# Designing a helical minibinder against a JAB domain protein

This site asks a binder to cover nonpolar surface without stranding the charges around it. Small aliphatic side chains and exposed aromatic rings lie among acidic and basic residues, and any polar group that the binder buries needs a partner to replace the water it loses.

The target is a JAB domain-containing protein from the TACK group of archaea, and the binder has 70 residues. All structures and binding calls here are predicted, and none is measured.

Target sequence: MHVELKICRNAVELLKRYSDEVAPVEAVALLVGKASGLYGEVDAIYLVSNERRSSSSFSVSPEDLAFVARDIGERDIIGIFHSHPFWKAYPSSADMRYMWGYKFWLILGVDGLRCFTLLEEDIVEVNVKIEERQCDLIKVKK

Starting binder: MTRRERRREIIREIVVYLKVLRSGLIEAVAKIFEAGLENEPRLKEFIRRAKAAVREISGDIERLIEELRQ

Backbone model:
């Protein structure tokens, strides 16, 4: 059994550009698609504002979460993306307090794009497979 | 509208509500940690219940979405 997250190249490119745009604030996005066990397939990215406006932590507004929940139809929020503008991708102590709430944690750090999940309270790195298909890319307004 | 189509529409509505509820629970717990209140006895118990509820809701969403595919 593999722990794997499939994601589109166009989505990865957008996440990198968005991270550069908002740096030094942490960029935040919701990963939308399907998950089964430790396998995930992203088919849409929803860019959201980081309500904390911080370089070391993030939060997402309830309004943005509700909008995404209504907009994604029969798909689900399967993970969350955020950037570490000054640190490696590995989850911070602050991140670890939130990891229980999202299955896949996609993080862009100084060491690249990496993904993590909690398995029985242990942090496990997830293999990121970049695919040449197209994801829907949405920037959530206001 | 057929009975099947109406049932499917109701299920889609339930799934949206469940997604919103799940998100609310995650954010409420996040607020407790942000405030440094995670060791207050009543909030500690709320965190435990919220985490359990999120797991159950996530399972319910998965089952309902699977049903819609049939």
């Amino acid at each position: 059994m593999h722990v794997e997250l499939k994601i589109c190249r166009n989505a990865v490119e957008l996440l990198k550009r968005y991270s550069d745009e908002v740096a030094p604030v942490e960029a935040v996005a919701l990963l939308v698609g399907k998950a089964s066990g430790l396998y995930g397939e992203v088919d849409a990215i929803y860019l959201v504002s980081n309500e904390r406006r911080s370089s070391s932590s993030f939060s997402v507004s309830p309004e943005d979460l509700a909008f995404v929940a209504r907009d994604i139809g029969e798909r689900d929020i399967i993970g969350i993306f955020h950037s570490h503008p000054f640190w490696k991708a590995y989850p911070s102590s602050a991140d670890m307090r939130y990891m229980w709430g999202y299955k896949f944690w996609l993080i862009l750090g100084v060491d690249g794009l990496r993904c993590f999940t909690l398995l029985e309270e242990d942090i496990v790195e997830v293999n990121v497979k970049i695919e040449e298909r197209q994801c829907d890319l949405i920037k959530v307004k206001k | 509208m057929t009975r099947r189509e109406r049932r499917r529409e109701i299920i889609r509505e339930i799934v949206v509500y469940l997604k919103v509820l799940r998100s609310g629970l995650i954010e409420a717990v996040a607020k407790i940690f942000e405030a440094g209140l995670e060791n207050e006895p009543r909030l500690k118990e709320f965190i435990r219940r919220a985490k359990a509820a999120v797991r159950e809701i996530s399972g319910d969403i998965e089952r309902l979405i699977e049903e819609l595919r049939q």

Binder helix 1 runs from the target's acidic E74 and D76, across its helical L65, A66 and A69, to its aromatic Y98 and W100 and its basic R52. Helix 2 adds contacts at W100, E74 and K34. Mutations always refer to the binder, and each variant is compared with the baseline, the best design up to that point.

## The aromatic patch and the helix 2 edge

V20L/I26T/I65Q, placed in the starting design, seems highly unfavorable to predicted binding. Originally, binder V20 rests on target A66, I26 on target W100 and G101, and I65 on target E74. The variant has no reliable docked arrangement. Making two nonpolar contacts polar may be costly, but the three mutations cannot be separated.

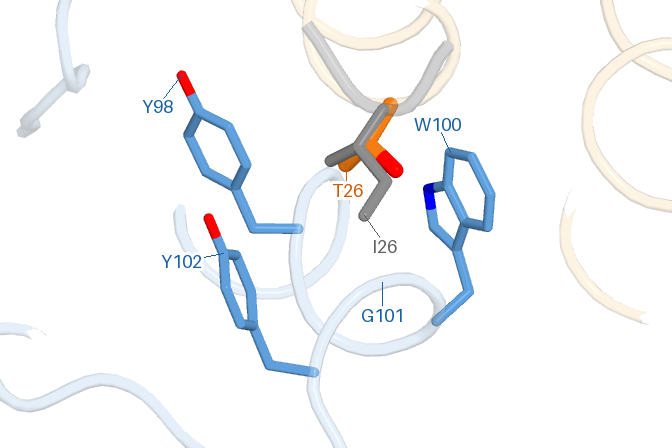
I26T beside target Y98, W100, G101 and Y102, with the old side chain gray, the new one orange and target residues blue. Each close-up shows one of several predicted models, with close polar atoms joined by dashes; the text goes by what most predictions agree on, which may be fewer bonds.

The I26S/R69D variant is also predicted to bind far more weakly than the baseline, again without a dependable placement. Aspartate removes the like-charge pairing of binder R69 with target K34, while serine gives up most of the surface that I26 lays against target W100. Both variants that put a small polar residue at 26 fare badly, which suggests a need for nonpolar bulk there, though neither isolates it.

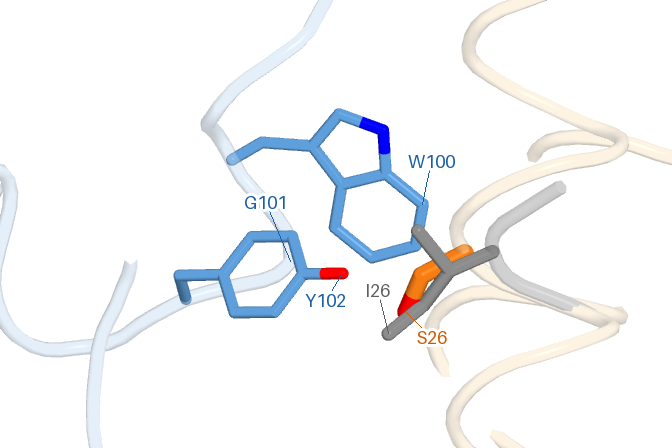
I26S with target W100, G101 and Y102.

For V29F/R69Q, predicted binding is lower. Phenylalanine extends the contact at binder position 29 from target W100 to R97 and Y98, while glutamine only grazes target K34 and E74. The wider contact brings no net gain, perhaps because the ring fits poorly.

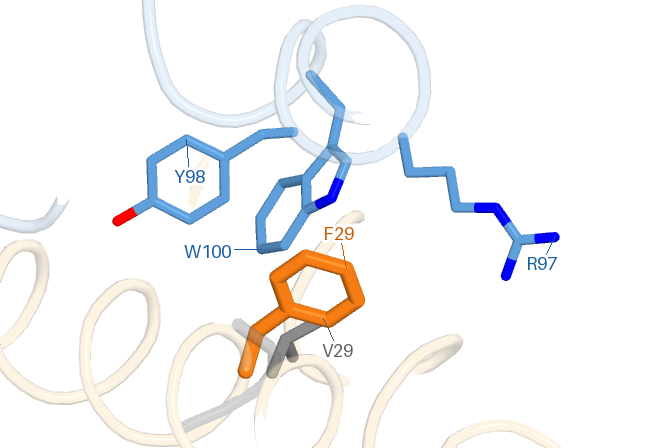
V29F with target R97, Y98 and W100.

With L68M/R69E, predicted binding is down against the baseline. Methionine touches target E74 as leucine does, but binder I65 loses its contact there. Glutamate might be expected to pair with target K34, yet it finds no stable partner.

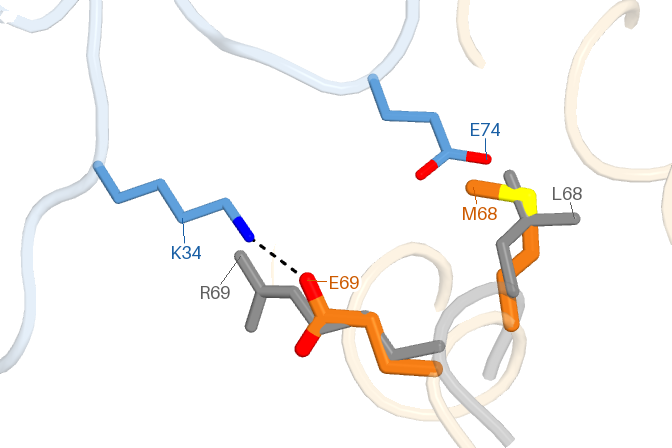
R69E and L68M with target K34 and E74.

The V54Y variant, modelled with the target, is a weaker binder. Valine touches only target W100, whereas tyrosine also reaches G101 and hydrogen-bonds to its backbone. However, binder K19 slips off target I72 and D76, and binder R69 leaves target K34. In this background, the larger ring may disturb how the rest of the binder sits.

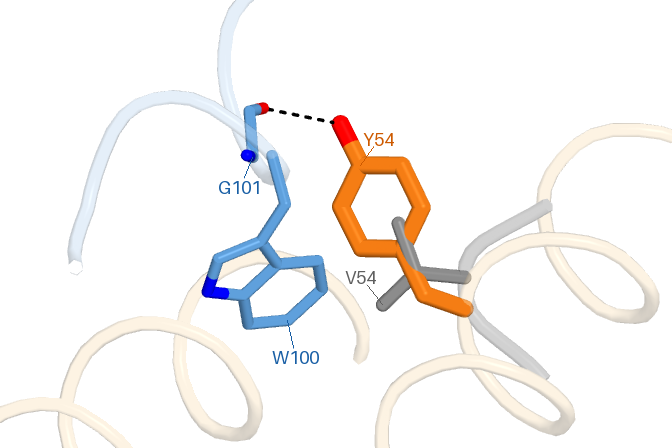
V54Y with target W100 and G101.

## The flanking charges and the acidic loop

In short, the prediction for R22N/E34Q is much worse. The baseline has salt bridges from binder R22 to target D76 and from binder E34 to target R52. With both binder charges neutralized, no trustworthy complex emerges, suggesting that at least one of these pairs helps position helix 1.

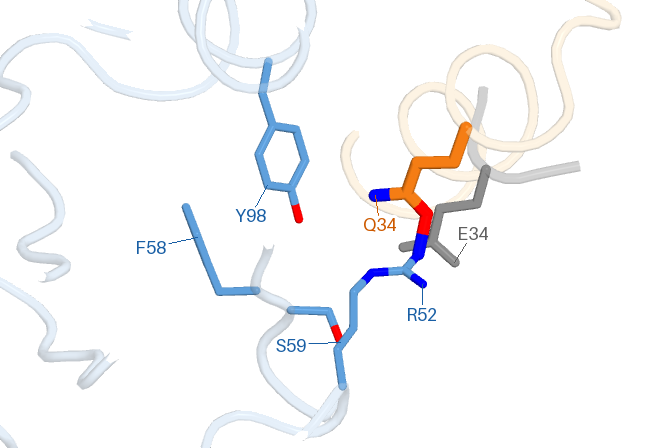
E34Q with target R52, F58, S59 and Y98.

F33L/E62D seems inconsequential for predicted binding and is not kept. Leucine preserves the contact of binder F33 with target R97, so a ring may be unnecessary there. Binder E62 only brushes target A35, while its replacement sits near the like charge of target D76. Binder E27 also gains contact with target Y98, so small effects could be cancelling.

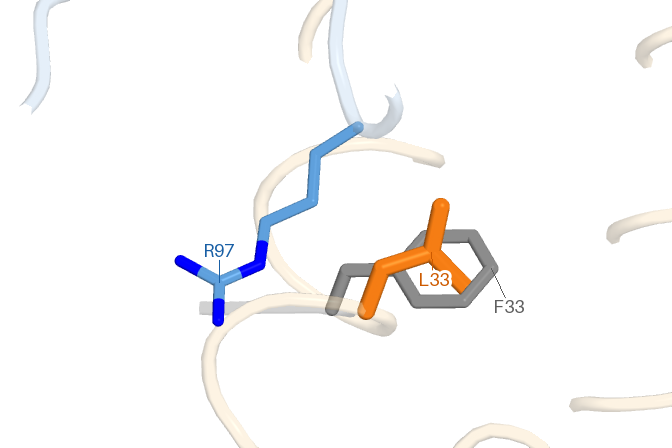
F33L with target R97.

The K19L variant is predicted to bind more strongly than the baseline. Lysine lies against target A69, I72 and D76 and hydrogen-bonds to the backbone of G73 and R75. Leucine gives up those bonds but keeps the A69 and I72 contacts, plausibly covering this nonpolar spot without the cost of burying a charge. Binder R22 gains a hydrogen bond to the target I77 backbone, and binder E27 and I61 now meet target Y98 and D76, respectively. K19L enters the baseline.

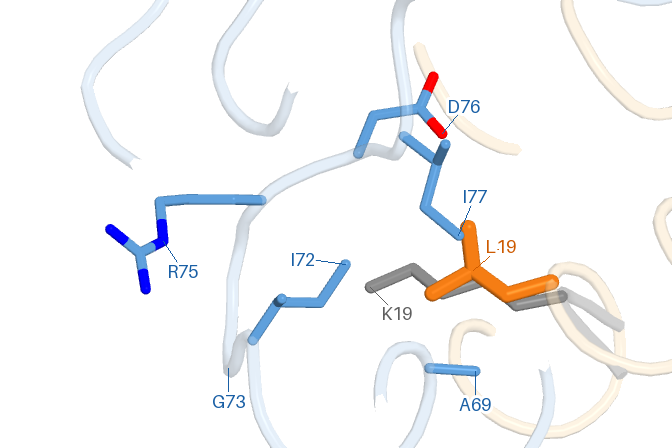
K19L with target A69, I72, G73, R75, D76 and I77.

For I65L/R69Q, predicted binding is higher. Binder position 65 lies along target E74, R75 and D76 with either side chain. Glutamine scarcely reaches target K34 and removes the positive charge that arginine holds beside it. That relief may help, as may leucine's shape, but R69Q also appears in the weaker V29F/R69Q and neither mutation is tested alone. Both are carried forward.

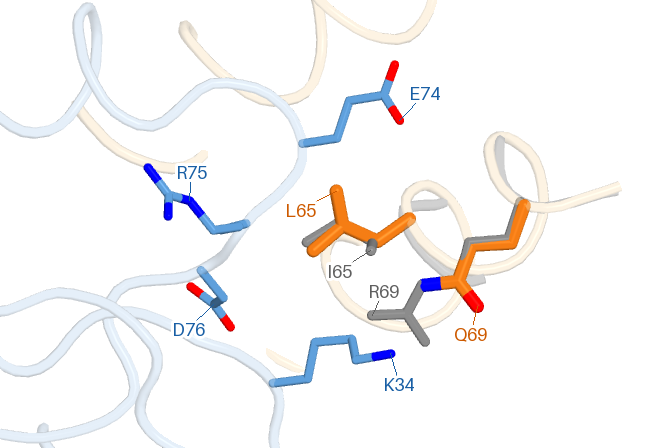
I65L and R69Q with target K34, E74, R75 and D76.

## Packing along the two helices

With V29I/V54Y, predicted binding is sharply down. Isoleucine stays on target W100, and tyrosine adds contact with G101 and a hydrogen bond to the Y102 backbone. Binder V20 gains contact with target A66, but binder E27 loses its packing and hydrogen bond with target Y98, and binder L19 leaves target D76. Enlarging two residues against the same tryptophan may crowd it.

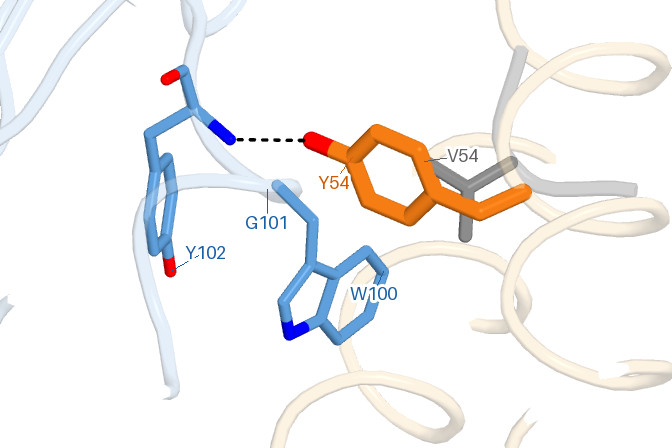
V54Y with target W100, G101 and Y102.

The modelled R12I/V16I/K51S variant is a much weaker binder. Binder I12 still touches target E74 but cannot make arginine's salt bridge, and serine largely surrenders the contact of binder K51 with target W100. Binder I16 adds target A69 to its R70 contact, and a hydrogen bond to target Y98 passes from binder E27 to E34. The lost ion pair and the exposed tryptophan are both plausible costs.

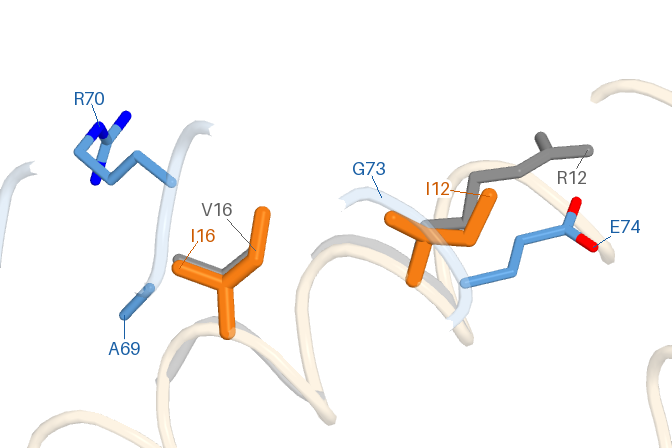
V16I and R12I with target A69, R70, G73 and E74.

Summed up, the prediction for E34N/E62D/L65M is far worse. Asparagine loses the salt bridge to target R52, and aspartate again sits near target D76. Methionine keeps target E74 and R75 but loses D76, as do binder L19 and I61. Since E62D is tolerated alongside F33L, suspicion falls more on the other two mutations.

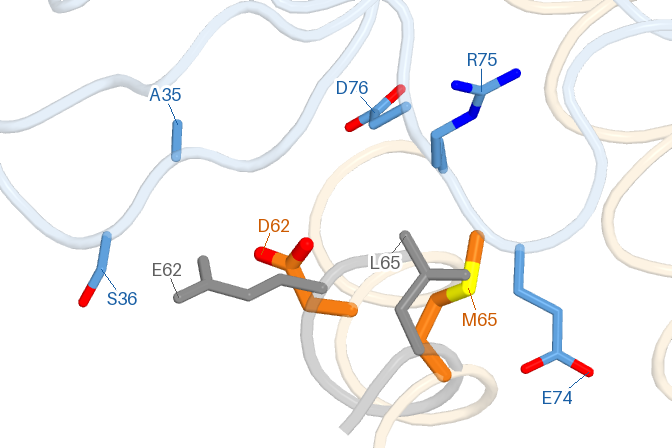
L65M and E62D with target A35, S36, E74, R75 and D76.

L25V/V29I seems unfavorable to predicted binding. Shortening binder L25 removes a glancing contact with target W100, while position 29 still packs on that ring. These small differences do not clearly explain the decline.

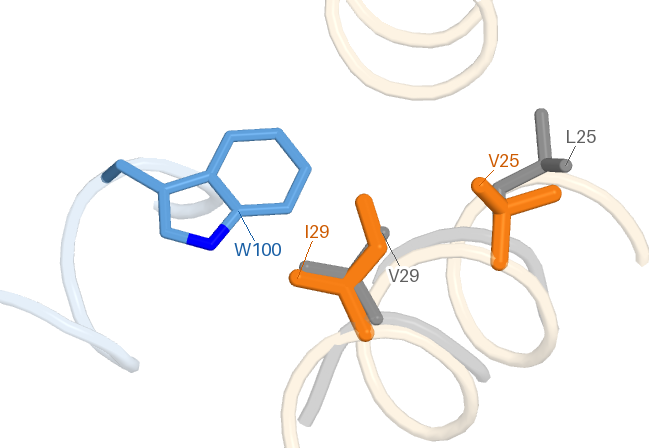
V29I and L25V with target W100.

The R12Q/S23N/L68F variant is expected to bind far more weakly than the baseline. Glutamine trades the salt bridge with target E74 for a hydrogen bond to the G73 backbone. Asparagine stays on target L65 and adds a hydrogen bond to Y102, and phenylalanine keeps the contact with target E74. Both variants that remove binder R12 fall steeply, hinting that its charge matters, although each carries other changes.

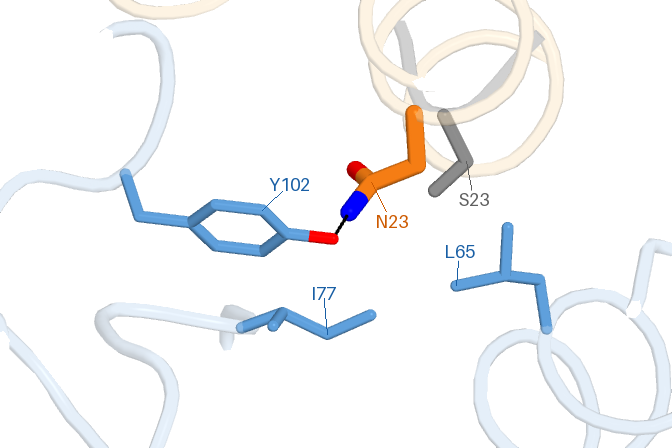
S23N with target L65, I77 and Y102.

For L25I/I61H, predicted binding is much lower. Position 25 remains marginal at target W100, and histidine touches target D76 as isoleucine does. Binder V20 gains target A66 and binder Q69 hydrogen-bonds to target E74, but binder R12, L19 and I26 lose packing on target E74, D76 and Y102, respectively. These scattered changes suggest a shifted fit, possibly from altered packing between the binder's helices.

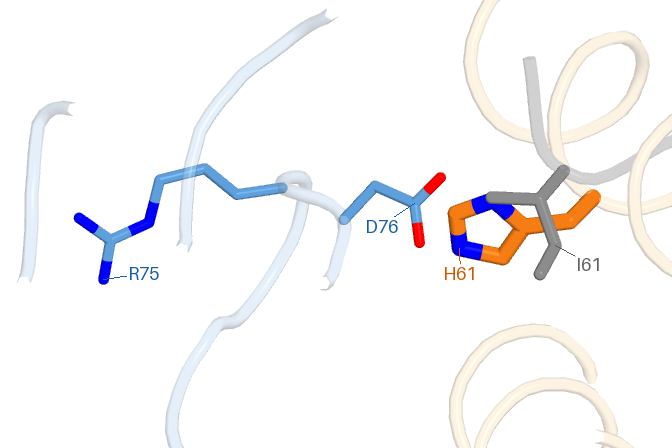
I61H with target R75 and D76.

## The middle of helix 1 and the R52 end

With S23G/A30K/V54Y, predicted binding is up. Glycine withdraws most of serine's contact with target L65. Lysine keeps alanine's contact with target Y98 and reaches the F58 backbone with a hydrogen bond. Tyrosine covers target W100 and G101 and bonds to the Y102 backbone.

Binder L19, V20 and I26 gain contacts with target I77, A66 and Y98, respectively, while L19 leaves target D76 and binder E27 leaves target Y98. Because V54Y loses ground both alone and with V29I, its value appears to depend on context. Glycine may let helix 1 settle closer, but no single mutation can be credited. All three join the baseline.

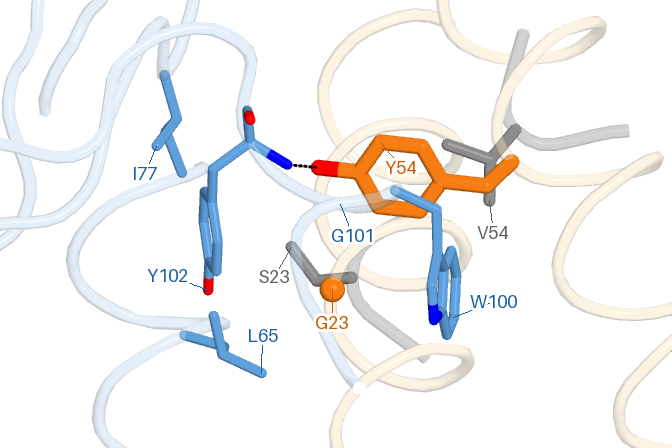
V54Y and S23G with target L65, I77, W100, G101 and Y102.

The V29M variant is a weaker binder in the model. Methionine touches target Y98 and W100 just as valine does, so the contacts give no explanation. Every larger residue tried at 29 belongs to a weaker variant, and this isolated case suggests that compact valine suits the space.

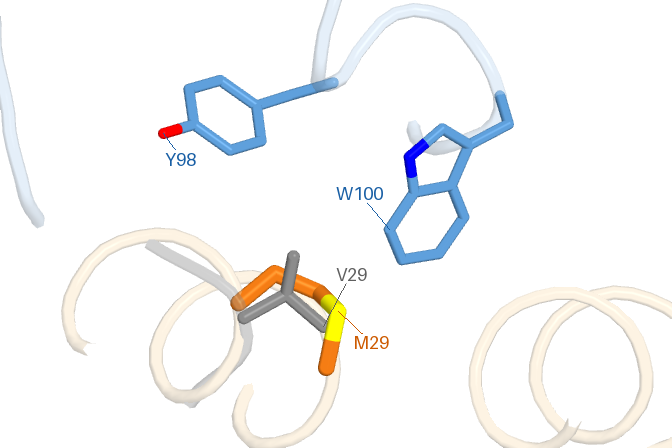
V29M with target Y98 and W100.

In a word, the prediction for E34D is neutral. Aspartate loses glutamate's packing against target R52 but keeps the salt bridge. Given the steep losses of the variants containing E34Q or E34N, charge appears to matter more than length. The baseline keeps glutamate.

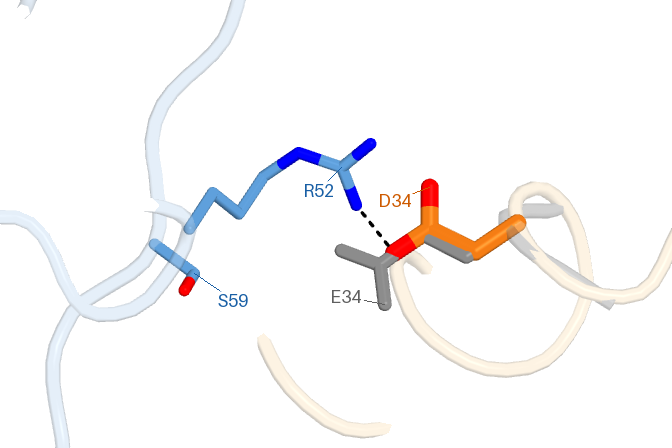
E34D with target R52 and S59.

## The resulting design

The best design carries K19L/S23G/A30K/V54Y/I65L/R69Q. It is predicted to bind far better than the start, with a confidently modelled interface.

Final binder: MTRRERRREIIREIVVYLLVLRGGLIEAVKKIFEAGLENEPRLKEFIRRAKAAYREISGDIERLLEELQQ

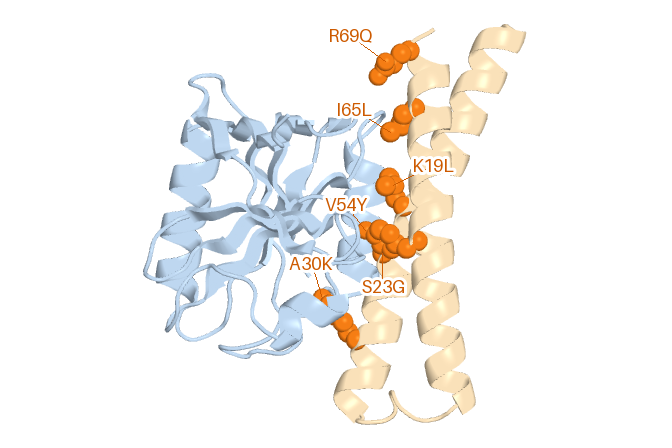
The whole final complex, with the target pale blue, the binder pale orange and side chains that differ from the start as orange spheres.

## What the target wants

The predictions favor a nonpolar center flanked by complementary charges. On the binder, leucine at 19 covers target A69, I72 and I77, with V16 and V20 alongside on the target helix. Binder I26 and a compact V29 meet target Y98 and W100, and the long K51 side chain also lies on W100. Position 33, against target R97, appears to accept phenylalanine or leucine.

At the flanks, the models favor binder arginines at 12 and 22 for target E74 and D76, and either acidic residue at 34 for target R52. Binder L65 with a neutral Q69 suits the edge near target E74 and K34. Binder G23, K30 and Y54 are supported only as a set, with the last two bonding to the target backbone.

The predictions argue against small polar residues at 26, extra bulk at 29, neutralizing the salt bridges, and adding Y54 on its own. They also caution against judging a mutation by a new contact or hydrogen bond, since a local gain often comes with losses elsewhere.